# Shaping a Minibinder Against a YybH Family Protein

The starting design is a helical minibinder of 66 residues that lays its second and third helices against the strands and an adjoining helix of its target, a YybH family protein from an uncultured Shewanella species.

Target sequence: MIKKIVGLCLFFFSFLTYAVPTDEILSVLEKQETAWNKGDITAYMEGYWHNEQLRFVSEGEFQFGWQNMLNAYQANDVDKSALGQLSFVVDEIKMLNNDAAVVTGNWSIIRTKDNPKGVFTLLMERKNDVWVITQDHSSSGKS

Starting design: SEEEAEEVIKEAEEVLKILKKDMENPKAKKLYYAAKFLLFFVKHFPEFAEGVAKKLREILEEYESQ

This is the structural model for those sequences.
């Protein structure tokens, strides 16, 4: 009797696992995708490290600062639909340790004018039990 | 328009030249990185050109008022 109950509890405990870091990392990107597609830039920015040292790298240039990035998006106080529909396809999540990961994948935007796309490599870090992007290196596939 | 974005890109590059000469000044350094992000942004979102131009002018005014 007792042995059967213990075995069942261990079985259910094995299936009722804690959220793994990769699920939390994917959730950050999914929330960003959803926020962008609603035109909710403030919510989109929540996926990034809220710090002046946030690094964005593209086309051979470094850009820095969470607030600078937000301010750039807020330069357009017209229809947010001009941002287009963002889609991410995650290729790999490589855990470096319990608090750091490298995420690679593809991004694409569908908008009236064009359909830009490219690839990204993200450094993501867990800060105060919250996963955020601390570096975003993205490139465009157009040329 | 793409034509408006090209003009704003040139404006941003001129603002960056001005600020880069004064990078030892912490205020100029902060404004430099703000302008740099705007330049990057308008290259990828040309429809933001008018708003980016306005923010670049505010940056230059803030710098020159000091």
């Amino acid at each position: 009797m007792i042995k059967k109950i213990v075995g069942l509890c261990l079985f259910f405990f094995s299936f009722l696992t804690y959220a793994v870091p990769t699920d939390e990392i994917l959730s950050v990107l999914e929330k960003q995708e959803t926020a962008w597609n609603k035109g909710d830039i403030t919510a989109y920015m929540e996926g990034y490290w809220h710090n002046e040292q946030l690094r964005f790298v593209s086309e051979g240039e470094f850009q820095f600062g969470w607030q600078n990035m937000l301010n750039a998006y807020q330069a357009n106080d017209v229809d947010k639909s001009a941002l287009g529909q963002l889609s991410f396809v995650v290729d790999e999540i490589k855990m470096l340790n319990n608090d750091a990961a490298v995420v690679t994948g593809n991004w694409s935007i569908i908008r009236t004018k064009d359909n830009p796309k490219g690839v990204f490599t993200l450094l993501m870090e867990r800060k105060n039990d919250v996963w955020v992007i601390t570096q975003d290196h993205s490139s465009s596939g157009k040329s | 328009s793409e034509e408006e974005a090209e003009e704003v890109i040139k404006e941003a590059e001129e603002v960056l030249k001005i600020l880069k000469k004064d990078m030892e000044n912490p205020k100029a350094k902060k404004l430099y990185y703000a302008a740099k992000f705007l330049l990057f942004f308008v290259k990828h979102f040309p429809e933001f050109a008018e708003g980016v131009a306005k923010k670049l002018r505010e940056i230059l005014e803030e710098y020159e008022s000091q």

Binder helix 2 sets Phe37, Phe40 and Phe41 on a largely nonpolar target surface that includes Phe56, Met69, Ala72 and Tyr73. Helix 3 adds Phe48, and charged residues pair up around the edges. The structures and binding changes described here are a computational model's predictions, and none has been observed experimentally.

## Around the aromatic patch

Binder Phe48 rests against target Tyr73, Asn76 and Leu83. Would one anticipate the Phe48Tyr variant to bind less well than the starting design? No, comparable binding is predicted, and the edit is not kept. The tyrosine still meets Tyr73 and Asn76, adds a backbone hydrogen bond with the latter, and trades Leu83 for target Val78. Elsewhere, binder Phe45 picks up Leu83, while binder Glu47 loses its salt bridge to target Arg111. Gains and losses may cancel.

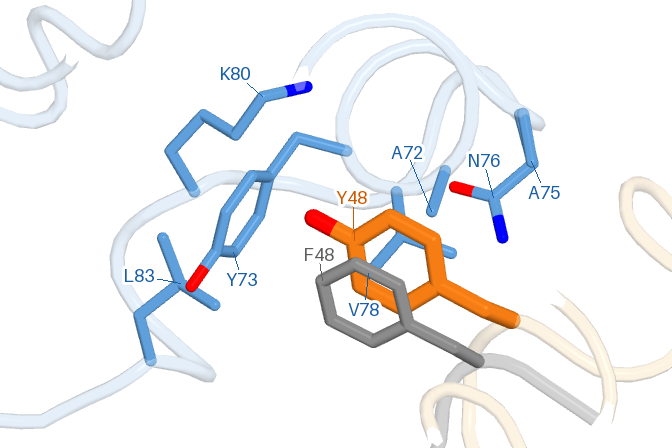
Phe48Tyr, with the old side chain gray, the new one orange, and target residues including Tyr73, Asn76, Val78 and Leu83 blue. The close-ups each come from a single predicted structure, whose polar contacts are dashed; the text follows the consensus of the predictions, so the two can differ.

Binder Lys36 lies along target Glu61, forms a salt bridge with it, and hydrogen-bonds to the backbone of target Phe62. What does Lys36Ile do to binding? It is predicted to impair it, so lysine stays. The variant cannot be placed reliably on the target, plausibly because isoleucine can make neither polar link.

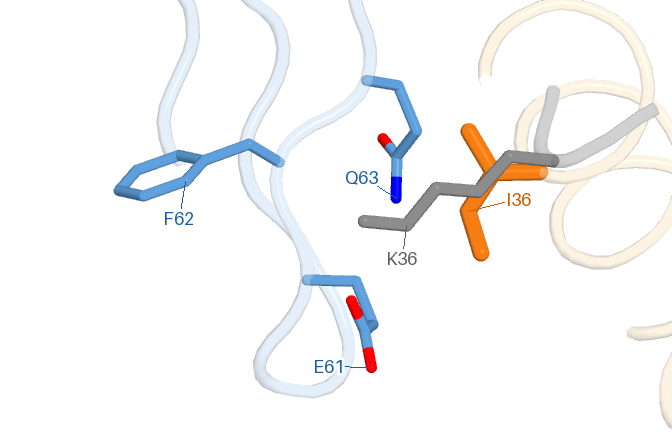
Lys36Ile beside target Glu61, Phe62 and Gln63.

## The turn into helix 3

Binder Pro46, at the start of helix 3, only grazes target Lys113. Does Pro46Gln enhance binding? No, it reduces predicted binding and is dropped. No dependable bound arrangement emerges. So slight a contact hardly explains this, but proline's rigid backbone may help set the turn.

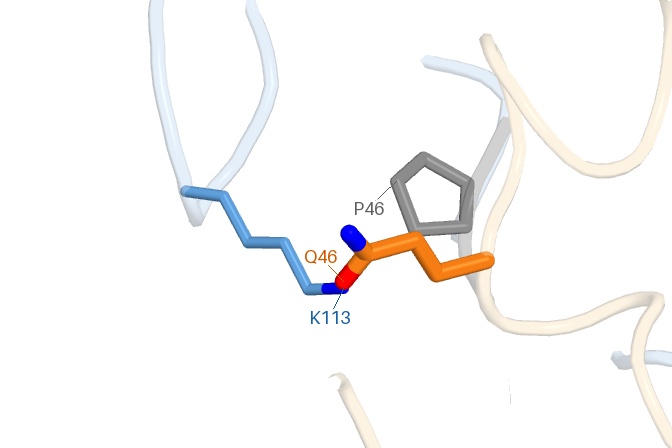
Pro46Gln near target Lys113.

In the loop next door, binder Phe45 touches target Trp36. Would one anticipate weaker binding from Phe45Asp? No, far better binding is predicted, and this becomes the best design so far. Asp45 forms a salt bridge with target Lys113. Some packing disappears: binder Lys36, Phe40 and Glu47 no longer lean on target Glu61, Gln63 and Ala82, respectively. A complementary charge seems to be worth more at this edge than the ring and those contacts together.

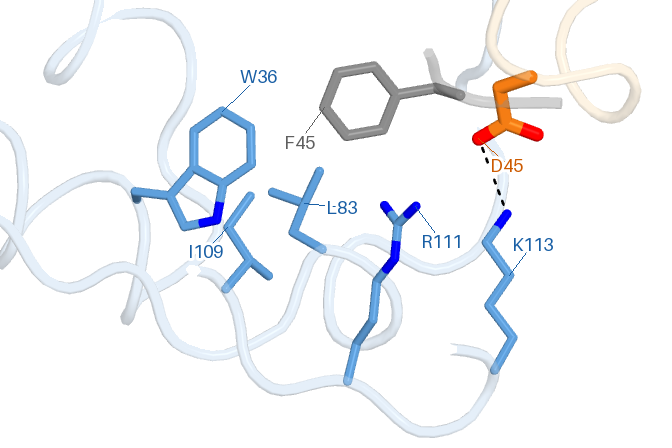
Phe45Asp among target Trp36, Leu83, Ile109, Arg111 and Lys113.

## The face of helix 2

With Asp45 carried forward, binder Phe40 covers Phe56 and Ser58 on a target strand. How does Phe40Ser affect binding? It greatly impairs predicted binding and is discarded. Serine merely brushes target Ser58, Glu59 and Gln63, and a new contact between binder Lys43 and Glu59 does not compensate. The likely cost is the lost nonpolar cover over Phe56.

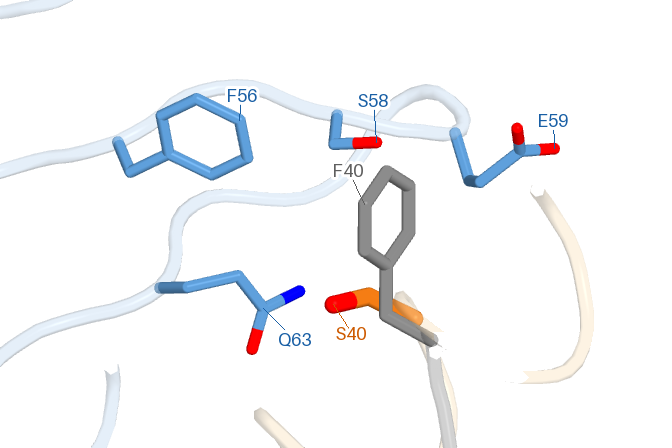
Phe40Ser with target Phe56, Ser58, Glu59 and Gln63.

Binder Phe37 nestles among target Phe56, Gln63, Phe64, Asn68 and Met69, with a backbone hydrogen bond to Gln63. Does Phe37His enhance binding? No, computed binding falls sharply, and Phe37 remains. The variant's position on the target is uncertain. Histidine is also aromatic, but it is smaller and more polar, so it probably pays more to shed water and gains less from burial.

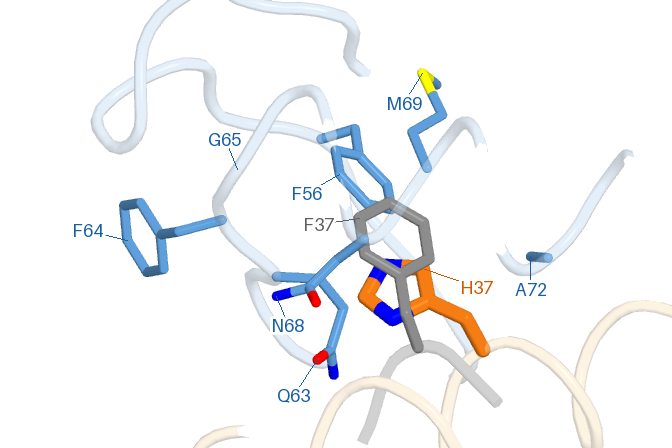
Phe37His amid target residues including Phe56, Gln63, Phe64, Asn68 and Met69.

Binder Lys30 makes a salt bridge with target Glu52. Would one expect the charge reversal Lys30Asp to weaken binding? No, comparable binding is predicted, and the best design so far stands. An attractive pair has given way to neighbouring negative charges, so the contacts do not explain the tie. Perhaps water screens this peripheral pair.

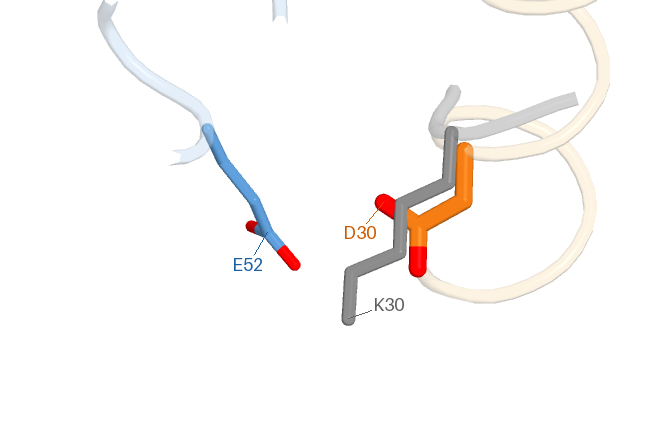
Lys30Asp near target Glu52.

## Along the target's helix

Binder Phe41 presses on target Ala72 and Tyr73. What does Phe41Leu mean for binding? A large predicted loss, so the edit is set aside. The variant has no well-defined placement. Since leucine is also hydrophobic, the shape of the flat ring may matter here.

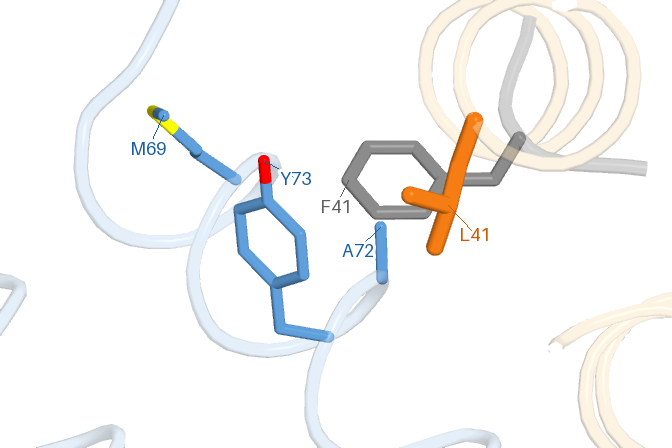
Phe41Leu beside target Met69, Ala72 and Tyr73.

Binder Phe48 now lies against target Tyr73, Ala75 and Asn76. Does Phe48Tyr enhance binding with Asp45 present? Yes, predicted binding improves greatly, and the best design so far now carries both edits. Tyrosine touches the same residues, so the contacts leave the gain unexplained, although its hydroxyl may suit a partly polar border. The same edit made no clear difference beside Phe45, which shows how an edit's value can depend on its neighbours.

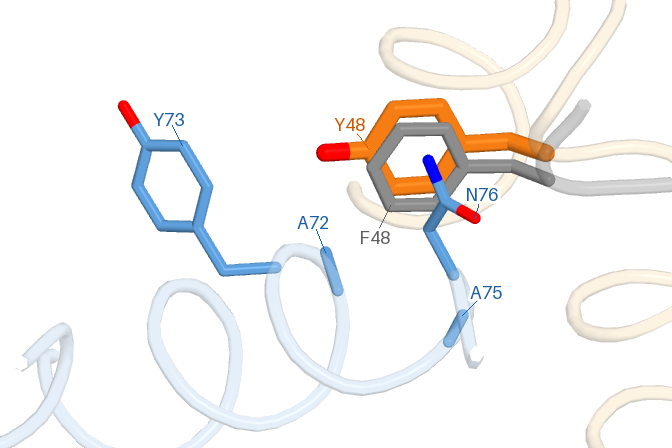
Phe48Tyr with target Ala72, Tyr73, Ala75 and Asn76.

In this new design, binder Phe41 still sits on target Ala72 and Tyr73. Would one anticipate Phe41Val to bind less well? Yes, weaker binding is predicted, and Phe41 is retained. Valine reaches both partners, but binder Phe37 loses its backbone hydrogen bond to target Gln63. The smaller valine costs less than leucine did, though in a different background, so volume alone seems a poor explanation. Both may miss the ring's fit against Tyr73.

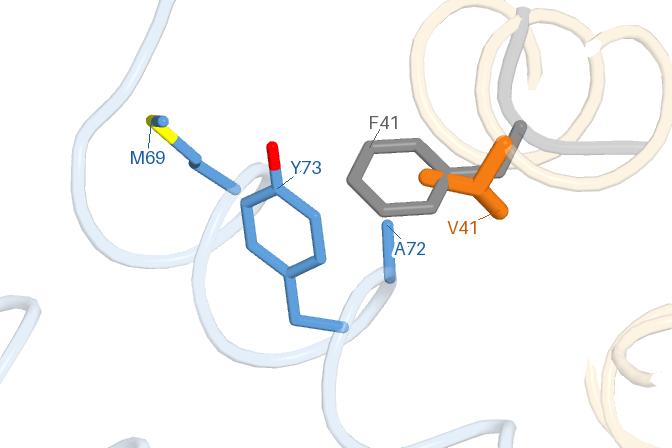
Phe41Val beside target Met69, Ala72 and Tyr73.

Binder Leu38 also contacts target Ala72. And the effect of Leu38Trp on binding? It is predicted to impair it severely, so leucine stays. No trustworthy complex is obtained. Tryptophan may simply be too bulky where the binder and target helices approach each other.

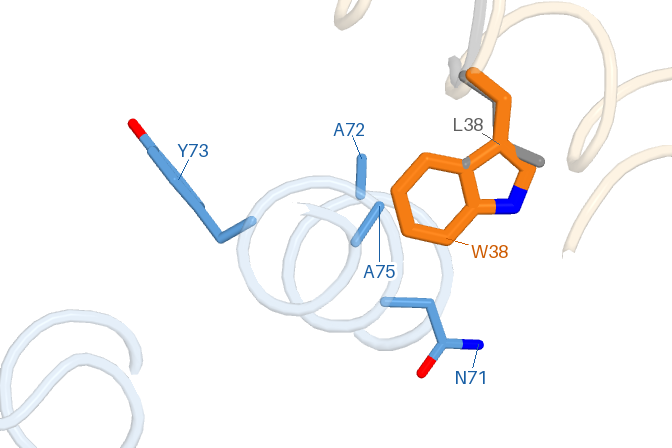
Leu38Trp, laid onto the earlier design's pose, with target Asn71, Ala72, Tyr73 and Ala75.

## Over the target's strands

Binder Tyr33 leans on target Phe64. Does Tyr33Phe enhance binding? No, predicted binding is essentially unaltered, and the edit is not adopted. The ring still meets Phe64, and binder Phe40 regains contact with target Gln63. The hydroxyl at position 33 appears dispensable.

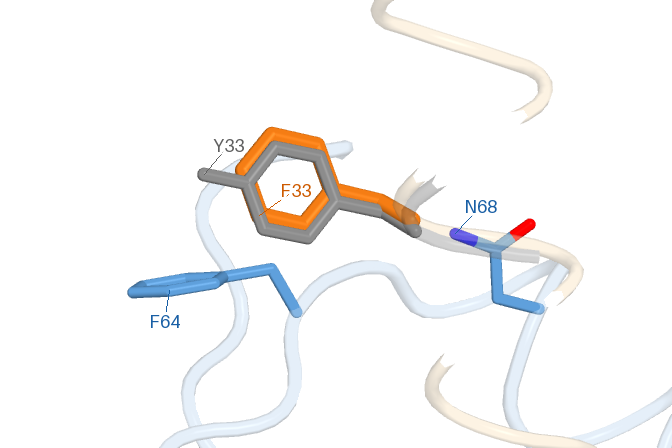
Tyr33Phe near target Phe64 and Asn68.

Binder Phe40 lies over target Phe56 and Ser58. Would one anticipate poorer binding from Phe40Asn? Yes, far weaker binding is predicted, and Phe40 stays. Asparagine settles against target Gln63 instead, and binder Phe37 loses its backbone hydrogen bond to that residue. As with serine, a smaller polar side chain seems unable to replace the ring over Phe56.

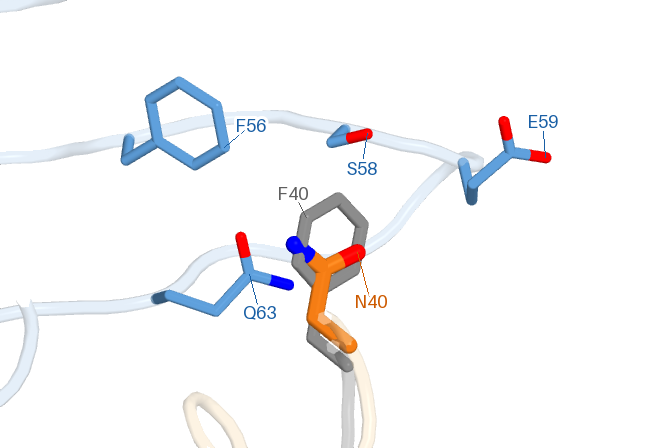
Phe40Asn with target Phe56, Ser58, Glu59 and Gln63.

## Helix 3 and the neighbouring rim

Binder Tyr48 spans target Tyr73, Ala75 and Asn76. What does Tyr48Met do to binding? It greatly impairs modelled binding and is dropped. Methionine keeps only the Asn76 contact, suggesting that a flexible chain cannot supply the broad surface of a ring.

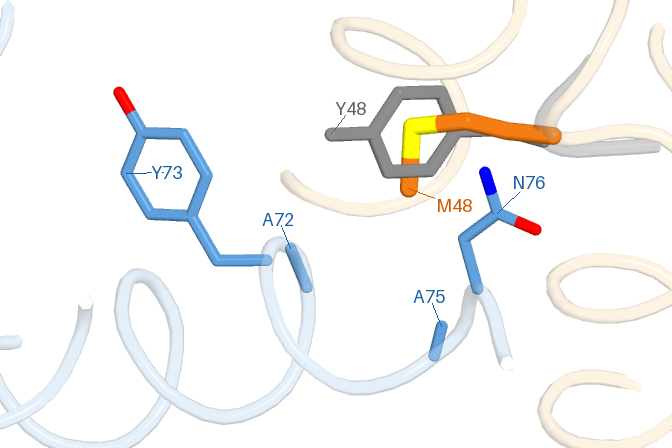
Tyr48Met beside target Ala72, Tyr73, Ala75 and Asn76.

Tyr48Ala trims that same side chain, with the same three partners, to a methyl group. Does it enhance binding? No, predicted binding drops steeply, and Tyr48 remains. Alanine touches only target Asn76. Elsewhere, binder Asp45 gains a hydrogen bond to Asn76, while binder Phe40 and Lys55 reach target Gln63 and Asn71, respectively. These scattered additions apparently cannot replace a ring against Tyr73 and Ala75.

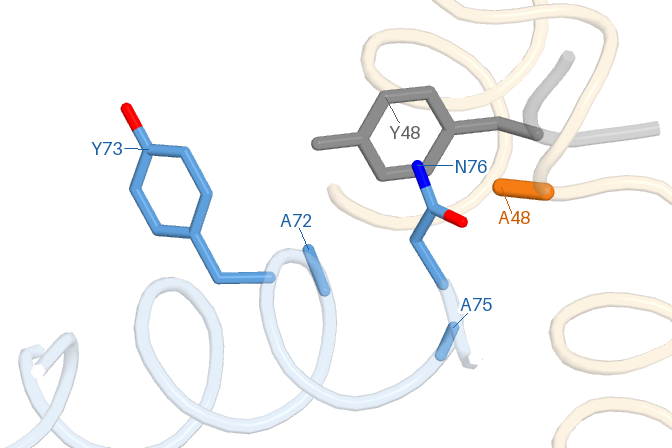
Tyr48Ala beside target Ala72, Tyr73, Ala75 and Asn76.

Binder His44, at the end of helix 2, rests on target Glu59 and hydrogen-bonds to it. Would one anticipate His44Asn to bind less well? No, comparable binding is predicted, and the best design so far is unchanged. Asparagine makes no lasting contact with the target, so the histidine's bond probably adds little over what water can offer Glu59.

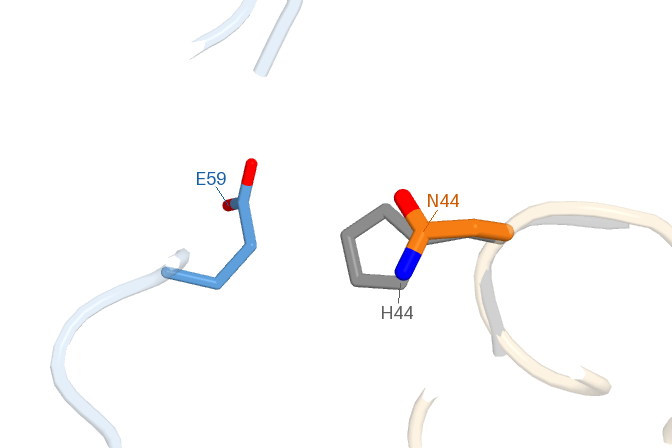
His44Asn near target Glu59.

## The whole interface

The best design overall carries Phe45Asp and Phe48Tyr. It is predicted to bind far better than the starting design, and its interface is modelled with confidence.

Final design: SEEEAEEVIKEAEEVLKILKKDMENPKAKKLYYAAKFLLFFVKHDPEYAEGVAKKLREILEEYESQ

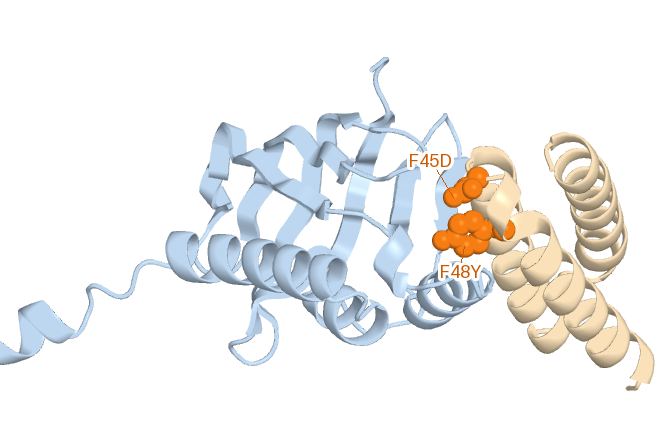
The final complex, with the target pale blue, the binder pale orange, and the side chains from Phe45Asp and Phe48Tyr as orange spheres.

What, then, does this target want from a binder? The predictions favor an aromatic core on helix 2: Phe37 among target Phe56, Phe64 and Met69, Phe40 over target Phe56 and Ser58, and Phe41 against target Ala72 and Tyr73. They favor another ring at binder position 48, with tyrosine ahead of phenylalanine once Asp45 is present. At the edges, they favor that aspartate facing target Lys113, a lysine at 36 facing target Glu61, and a proline at 46 to begin helix 3.

They disfavor polar replacements at binder positions 37 and 40, nonaromatic ones at 41 and 48, a short nonpolar side chain at 36, and tryptophan's bulk in place of Leu38. Positions 30, 33 and 44 each tolerate the one edit tried, so a salt bridge or hydrogen bond in a modelled structure does not by itself show that a residue matters.